The site on this target, a tachylectin 2 domain-containing protein from Nonomuraea, posed a mixed chemical problem: aromatic and aliphatic side chains on its strands and loops lay among hydroxyl groups and charges of both signs. A binder had to cover the nonpolar surface without leaving buried polar groups unpaired. All structures and outcomes described here came from computational prediction, and none was measured in a laboratory.

Target sequence: MFKNRVLGRTGLVLALGMSLSPGTAGASIAAPTGDATAAACPAHGKRFQIGTSTRVYLAGPDGVAYAIPNETVYFQLWNTWDGLTRWPGDTVSSCFGGSHLWSDAYLIRDPSSPKVYIYDARIGRFRWITSPAVFNQYAFASNKIREWPVSWEEISNDNWDN

Starting minibinder, 92 residues: MSLAEQYEARIRRLKAQEEKYRAAISELMDALASAGVPVPLAPPSPLGSAKVWVDEDEPNAPLEREIIELSAEVLDLRRDVHRLEAELRAAQ

Backbone model:
């Protein structure tokens, strides 16, 4: 039995007040000495490469950089290279503290359910992708979803939700 | 725990999962044969020969290759389990 303790208020408005003050224009002109790149990190869902390396990473939930091992796993999730960006060589260490070898990943749905799951090799289990918005944030390809039966024993309580 | 030890633990888990799926396949094939519907295994996926994006200078590259190769084999076995389960349901 799953207890959904996430049923908080949909009225939770975290309009994080960005202090876009008019006065910051002067600070932008004084431009950090190239450190602006180090302060910027790939957002969750971004596929990226670093430096001159060919390895592709996914900025995933939990603040993890998932190291995608080859084109086979890549095309189990996506149809295209579009959206792949290149970042400075220290991005994985500076933004994520390292990476996890994501030796496999793929998308499934039990034909009897609308829920889409991703296999997360980091934990060896399926994680529920909690909404179409999250699915689209990661740009996952819906035609890659396999219709396979899913045993609840294979499902983690740790959802794919950010 | 060192990265090498972490990778070796992952390899052990993948081999256990491989063993589990191979046992399930054997049981499913026996059940299908008993139902008069022998179903051959599909050929292995060519995905097992896919080029690995591994930094050759990485000290743990051999362990990474093994993890990636075992993961591909486990996926192939899960495909076979799914297919054989569907065949058995259709035979009933």
């Amino acid at each position: 039995m799953f207890k959904n303790r996430v049923l908080g208020r949909t009225g939770l408005v975290l309009a994080l007040g960005m202090s876009l003050s008019p006065g910051t224009a002067g600070a932008s002109i004084a431009a950090p000495t190239g450190d602006a790149t180090a302060a910027a990190c790939p957002a969750h869902g971004k596929r990226f490469q670093i430096g001159t390396s060919t390895r592709v990473y996914l900025a995933g939930p939990d603040g993890v950089a998932y190291a995608i091992p080859n084109e086979t796993v890549y095309f189990q999730l996506w149809n295209t290279w579009d959206g792949l960006t290149r970042w400075p060589g220290d991005t994985v260490s500076s933004c994520f503290g390292g990476s996890h070898l994501w030796s496999d990943a793929y998308l499934i749905r039990d034909p009897s359910s609308p829920k889409v799951y991703i296999y997360d090799a980091r934990i060896g289990r399926f994680r529920w992708i909690t909404s179409p918005a999250v699915f689209n944030q990661y740009a996952f390809a819906s035609n890659k979803i396999r219709e396979w039966p899913v045993s609840w024993e294979e499902i983690s309580n740790d959802n794919w939700d950010n | 725990m060192s990265l090498a030890e972490q990778y070796e633990a992952r390899i052990r888990r993948l081999k256990a999962q491989e063993e589990k799926y191979r046992a399930a396949i054997s049981e499913l094939m026996d059940a299908l044969a008993s139902a008069g519907v022998p179903v051959p295994l599909a050929p292995p996926s060519p995905l097992g020969s896919a080029k690995v994006w591994v930094d050759e200078d990485e000290p743990n590259a051999p362990l990474e290759r093994e993890i990636i190769e075992l993961s591909a084999e486990v996926l192939d076995l899960r495909r076979d389990v799914h297919r054989l389960e569907a065949e058995l349901r259709a035979a009933q």

The binder met the site with two helices and the loop between them. Each variant was compared with the parent, the best design up to that point. Replaced residues always belong to the binder, and their contact partners to the target.

The first variant combined Tyr7 to Glu, Val54 to Thr and Glu64 to Lys. Tyr7 in helix 1 grazed Leu101, Val54 in the loop grazed Arg55, and Glu64 in helix 2 formed a salt bridge with Arg55 while resting on Leu101. The variant was predicted to be strongly affinity-lowering. No reliable binding arrangement emerged. Placing lysine opposite the positive Arg55 may have contributed, although this replacement was not isolated.

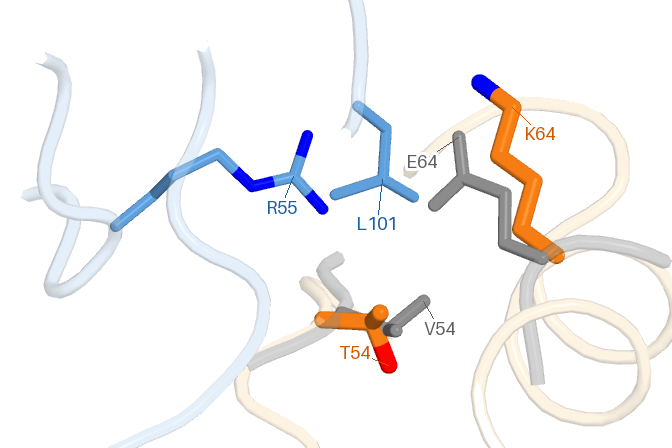
Close-up of Glu64 to Lys and Val54 to Thr near target Arg55 and Leu101, with old side chains in gray, new ones in orange and target residues in blue. Dashes in these pictures mark polar contacts in a single prediction; the description keeps to bonds found in a majority of the models.

Ala9 to Arg altered a helix 1 position with no persistent target contact. The predicted affinity was essentially unaltered, and the parent was retained. Arginine found no partner either, suggesting that this position lay outside the interface.

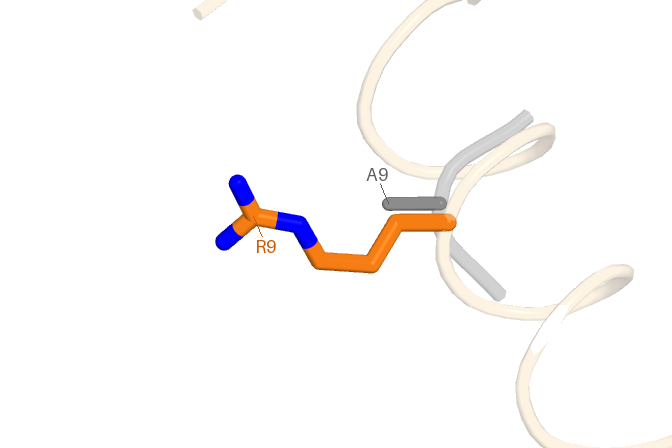
Close-up of Ala9 to Arg, with no target residue near enough to be drawn.

Tyr7 to His, Leu47 to Thr, Lys51 to Phe and Ile67 to Arg were introduced together. Tyr7 brushed Leu101, and Ile67 in helix 2 lay against it; in the loop, Leu47 rested on Thr72 and Lys51 skimmed Pro69 and Asn70. Predicted binding went down sharply, and the binder could not be placed with confidence. Exchanging two nonpolar contacts for polar or charged groups was a plausible, unseparated cause.

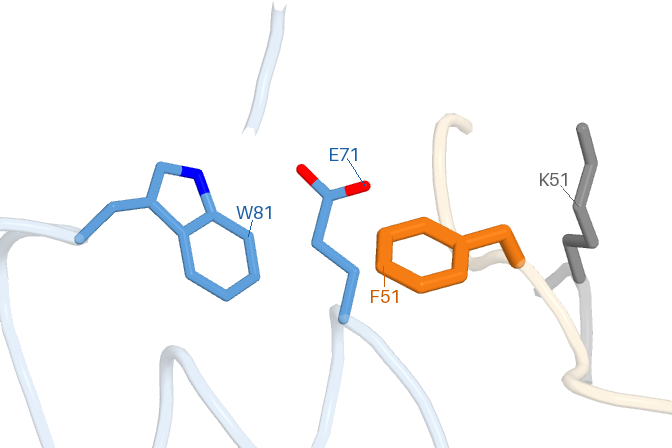
Close-up of Lys51 to Phe with target Glu71 and Trp81.

Another variant carried Leu3 to Gln, Gln6 to Glu, Val52 to Ser and Trp53 to Phe. The two helix 1 residues had no lasting contacts, and Val52 only grazed Pro69 and Asn70. Trp53 sat among the target's Val56, Ile68, Pro69, Asn70, Glu71 and Trp81, its backbone hydrogen bonded to Arg55 and Pro69. This variant was modelled as strongly affinity-enhancing and became the parent.

Phe53 kept the same neighbors and the Pro69 bond but lost the bond to Arg55. Ser52 touched what valine had, Glu6 brushed His100, and Gln3 remained free. Binder Lys51 gained packing and a backbone hydrogen bond with target Glu71, while binder Ile68 left Leu101. The smaller ring may have let the loop settle more closely, but no single replacement could be credited.

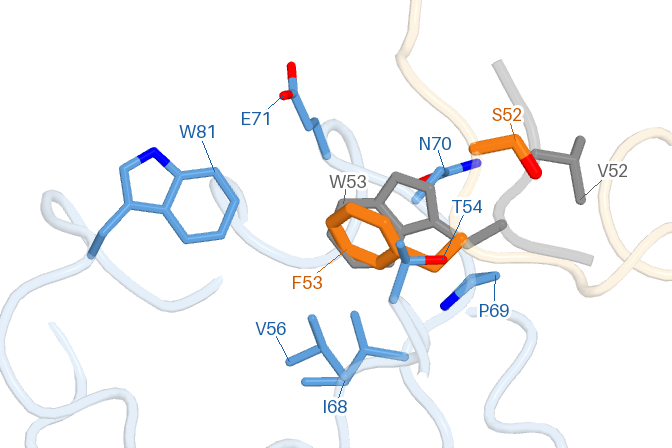
Close-up of Trp53 to Phe and Val52 to Ser with target Thr54, Val56, Ile68, Pro69, Asn70, Glu71 and Trp81.

Val74 to Gln changed a helix 2 residue that had no steady partner. The computed affinity improved, and the replacement was carried forward. Gln74 hydrogen bonded to Tyr119, and binder Tyr7 now lay against Leu101. The longer, polar side chain apparently reached a group that valine could not engage.

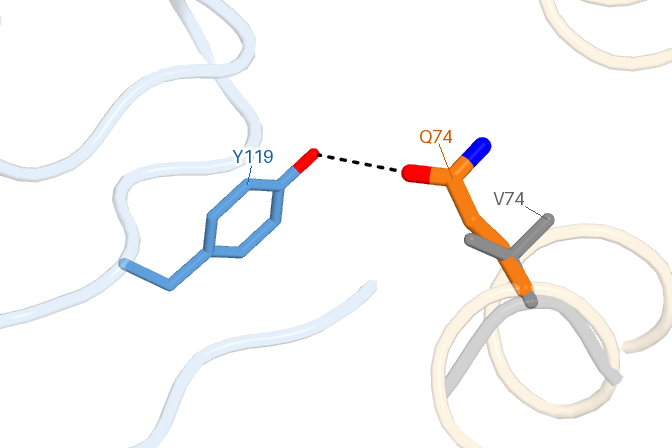
Close-up of Val74 to Gln with target Tyr119.

Val54 to Ile, Leu75 to Phe and His82 to Tyr came together. Val54 skimmed Arg55 and Pro69; in helix 2, Leu75 contacted Tyr106, Arg146 and Trp148, and His82 lay on Trp148 and Pro149. Predicted binding went up, making this the new parent.

Ile54 remained peripheral, Phe75 kept leucine's partners, and Tyr82 added a hydrogen bond to Glu154. Binder Ile68 gained contact with Ser103, and binder Arg79 was no longer close to the like-charged Arg146. Broader aromatic packing and the new bond could both have helped, though their shares were unresolved.

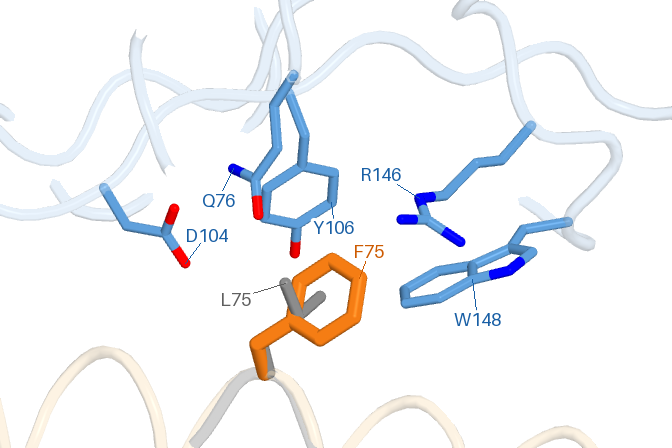
Close-up of Leu75 to Phe with target Gln76, Asp104, Tyr106, Arg146 and Trp148.

Arg10 to Glu replaced a helix 1 side chain that hydrogen bonded to Ser103 and the backbone of Leu101. The variant was classed as strongly affinity-lowering in the prediction. Glu10 only brushed Ser103 and Ala121. The binder's Glu58 salt bridge to Arg55 and Gln74 bond to Tyr119 also disappeared, although its Ile68 regained Leu101. Glutamate is shorter and cannot donate a hydrogen bond to a backbone carbonyl, so an anchor was probably lost.

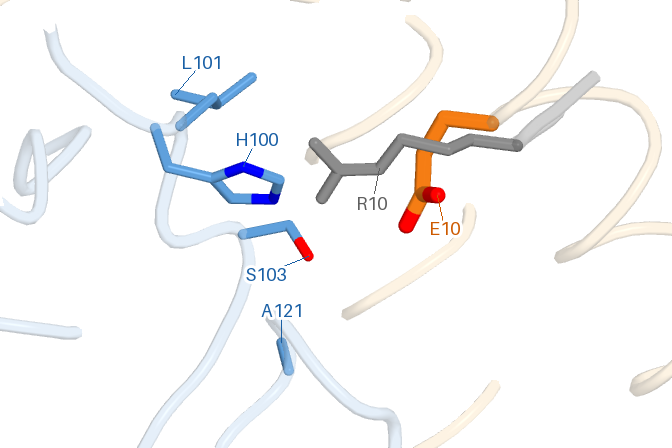
Close-up of Arg10 to Glu with target His100, Leu101, Ser103 and Ala121.

Glu64 to Ala shortened the residue that paired with Arg55 and rested on Leu101. The expected affinity was compromised. Alanine made no salt bridge and scarcely reached Leu101, suggesting that glutamate's charge, its length or both were useful.

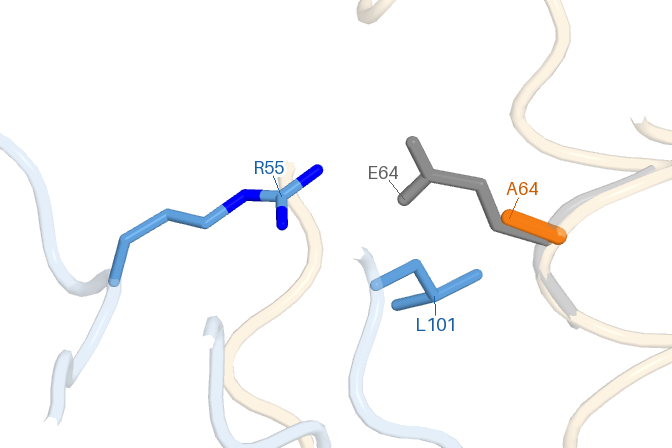
Close-up of Glu64 to Ala with target Arg55 and Leu101.

Ala9 to Arg was tested again in the current parent, where alanine still had no partner. Predicted binding stayed about level, and the replacement was not kept. Arginine again made no lasting contact.

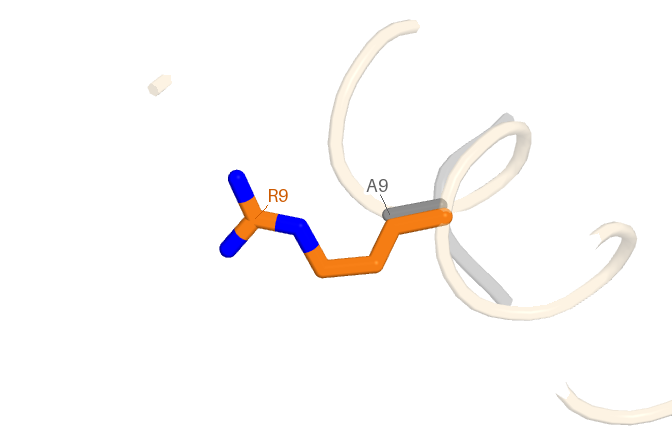
Close-up of Ala9 to Arg, with no target residue within drawing range.

Ile68 to Val trimmed a helix 2 side chain lying against Pro69 and Ser103. The variant was modelled as affinity-preserving, and the parent stood. Valine kept both contacts, so the extra carbon appeared dispensable.

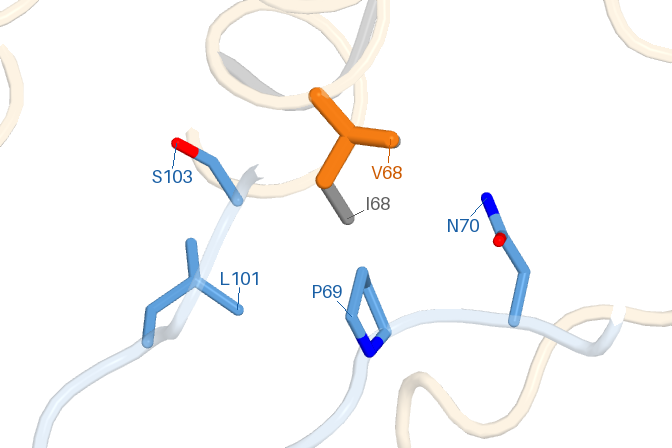
Close-up of Ile68 to Val with target Pro69, Asn70, Leu101 and Ser103.

Arg10 to Glu, Ser49 to Lys and Ile68 to Val were then combined. Arg10 bonded to Leu101 and Ser103, Ser49 in the loop had no regular partner, and Ile68 touched Pro69 and Ser103. The predicted affinity was severely compromised. Glu10 again lost both bonds, Lys49 remained free, Val68 kept only Pro69, and binder Ala50 met Asn70. Given the single replacements, Glu10 was the likely cause.

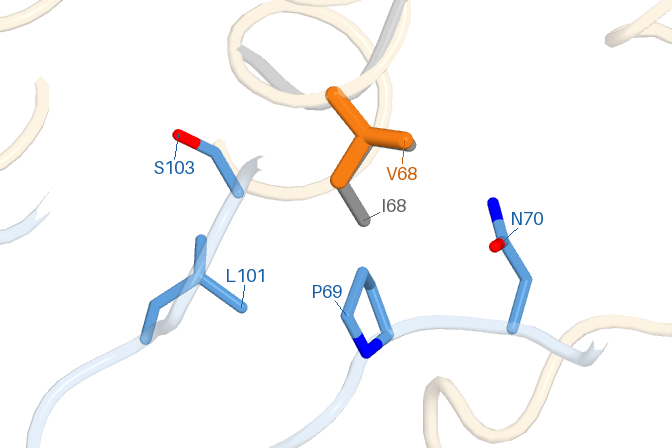
Close-up of Ile68 to Val alongside target Pro69, Asn70, Leu101 and Ser103.

Arg10 to Asn, Ile67 to Asn and Tyr82 to Ser altered, respectively, the donor to Leu101 and Ser103, a contact with Leu101, and the ring that covered Trp148 and Pro149 and bonded to Glu154. Computed binding fell steeply. Asn10 reached nothing consistently, Asn67 still met Leu101, and Ser82 merely grazed Trp148. A new bond from binder Arg13 to the Ala121 backbone did not compensate. The side chains at 10 and 82 were probably too short.

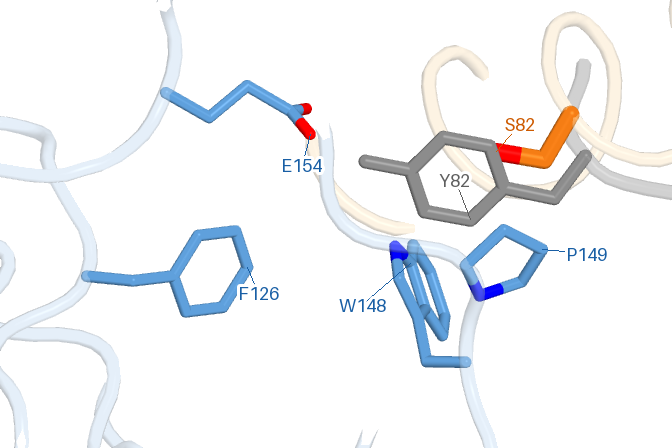
Close-up of Tyr82 to Ser with target Phe126, Trp148, Pro149 and Glu154.

Phe75 to Ile replaced the ring lying against Tyr106, Arg146 and Trp148. This variant was predicted to be strongly affinity-lowering. Isoleucine kept Tyr106 and Trp148 but lost Arg146, and binder Gln74 lost its bond to Tyr119. Since leucine had also reached Arg146, isoleucine's branching near the backbone may have fitted the patch, or the helix, poorly.

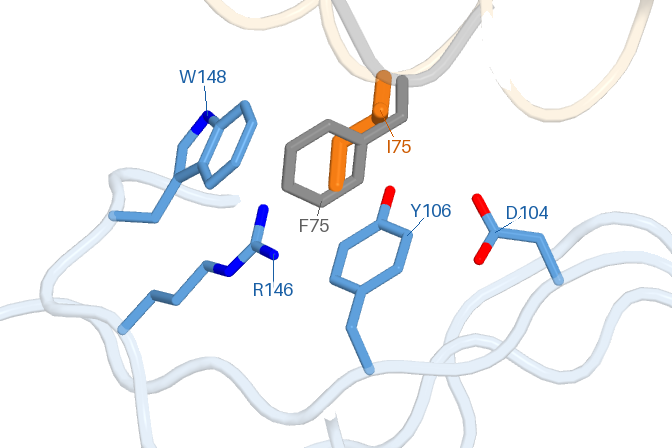
Close-up of Phe75 to Ile with target Asp104, Tyr106, Arg146 and Trp148.

Pro44 to Ser, Lys51 to Ser, Ile54 to Tyr and Tyr82 to His formed another variant. Pro44 in the loop had no steady contact, Lys51 engaged target Glu71, Ile54 skimmed Thr54, Arg55 and Pro69, and Tyr82 contacted Trp148, Pro149 and Glu154. The modelled affinity was greatly reduced.

Ser44 stayed free, Tyr54 remained peripheral, and Ser51 lost Glu71. His82 kept its packing but bonded to the Pro149 backbone instead of Glu154. Binder Glu58, Ile67 and Gln74 also lost contacts, suggesting a wider shift that could not be assigned to one replacement.

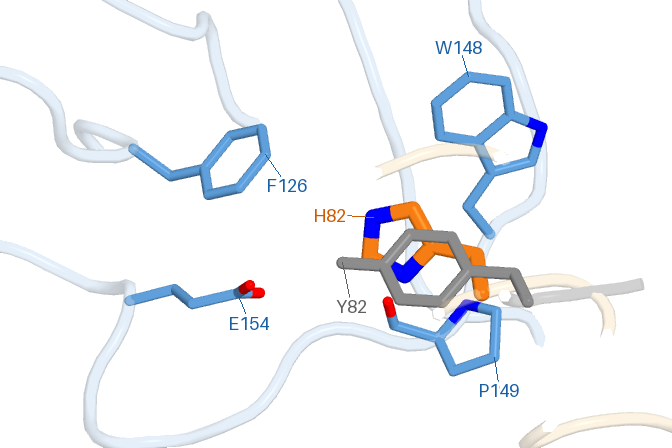
Close-up of Tyr82 to His with target Phe126, Trp148, Pro149 and Glu154.

Arg10 to Lys, Phe53 to Val, Arg78 to Phe and Tyr82 to Phe were made together. Arg10 bonded to Leu101 and Ser103, and Phe53 filled the patch around Pro69 and Trp81. Arg78 in helix 2 bonded to Tyr106, lay across Phe126 and Trp148, and shared Glu154 with Tyr82. Predicted binding dropped sharply, leaving no dependable placement. Shrinking residue 53 and removing both polar links to Glu154 were possible causes, neither tested alone.

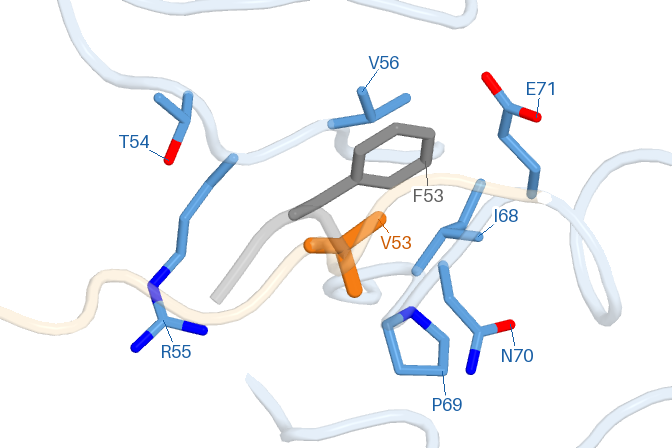
Close-up of Phe53 to Val, with the variant laid onto the parent's pose, near target Thr54, Arg55, Val56, Ile68, Pro69, Asn70 and Glu71.

The best design carried Leu3 to Gln, Gln6 to Glu, Val52 to Ser, Trp53 to Phe, Val54 to Ile, Val74 to Gln, Leu75 to Phe and His82 to Tyr. It was predicted to bind far better than the starting design, with a confidently modelled interface.

Best design: MSQAEEYEARIRRLKAQEEKYRAAISELMDALASAGVPVPLAPPSPLGSAKSFIDEDEPNAPLEREIIELSAEQFDLRRDVYRLEAELRAAQ

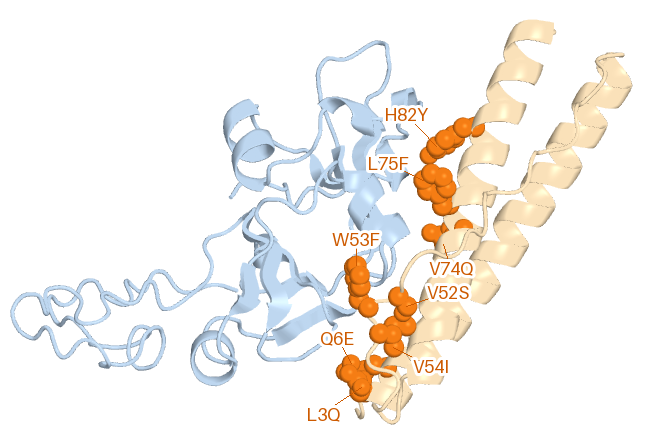
The whole final complex, with the target in pale blue, the binder in pale orange and side chains that differ from the start as orange spheres.

Single replacements gave the clearest guidance. The predictions favored a long hydrogen bond donor, arginine, at binder position 10 for target Leu101 and Ser103; glutamate at 64 opposite Arg55; glutamine at 74 for Tyr119; and phenylalanine over isoleucine at 75 against Tyr106, Arg146 and Trp148. Binder position 9 tolerated arginine, and 68 tolerated valine.

Combined replacements supported, less directly, phenylalanine at binder position 53 beside target Pro69 and Trp81, a loop backbone bonded to Pro69 and Glu71, a nonpolar residue at 67 on Leu101, and arginine at 78 with tyrosine at 82 to cover Trp148 and engage Glu154. The predictions argued against an acid at 10, loss of the acid at 64, isoleucine at 75 and, more tentatively, small side chains at 53 or 82.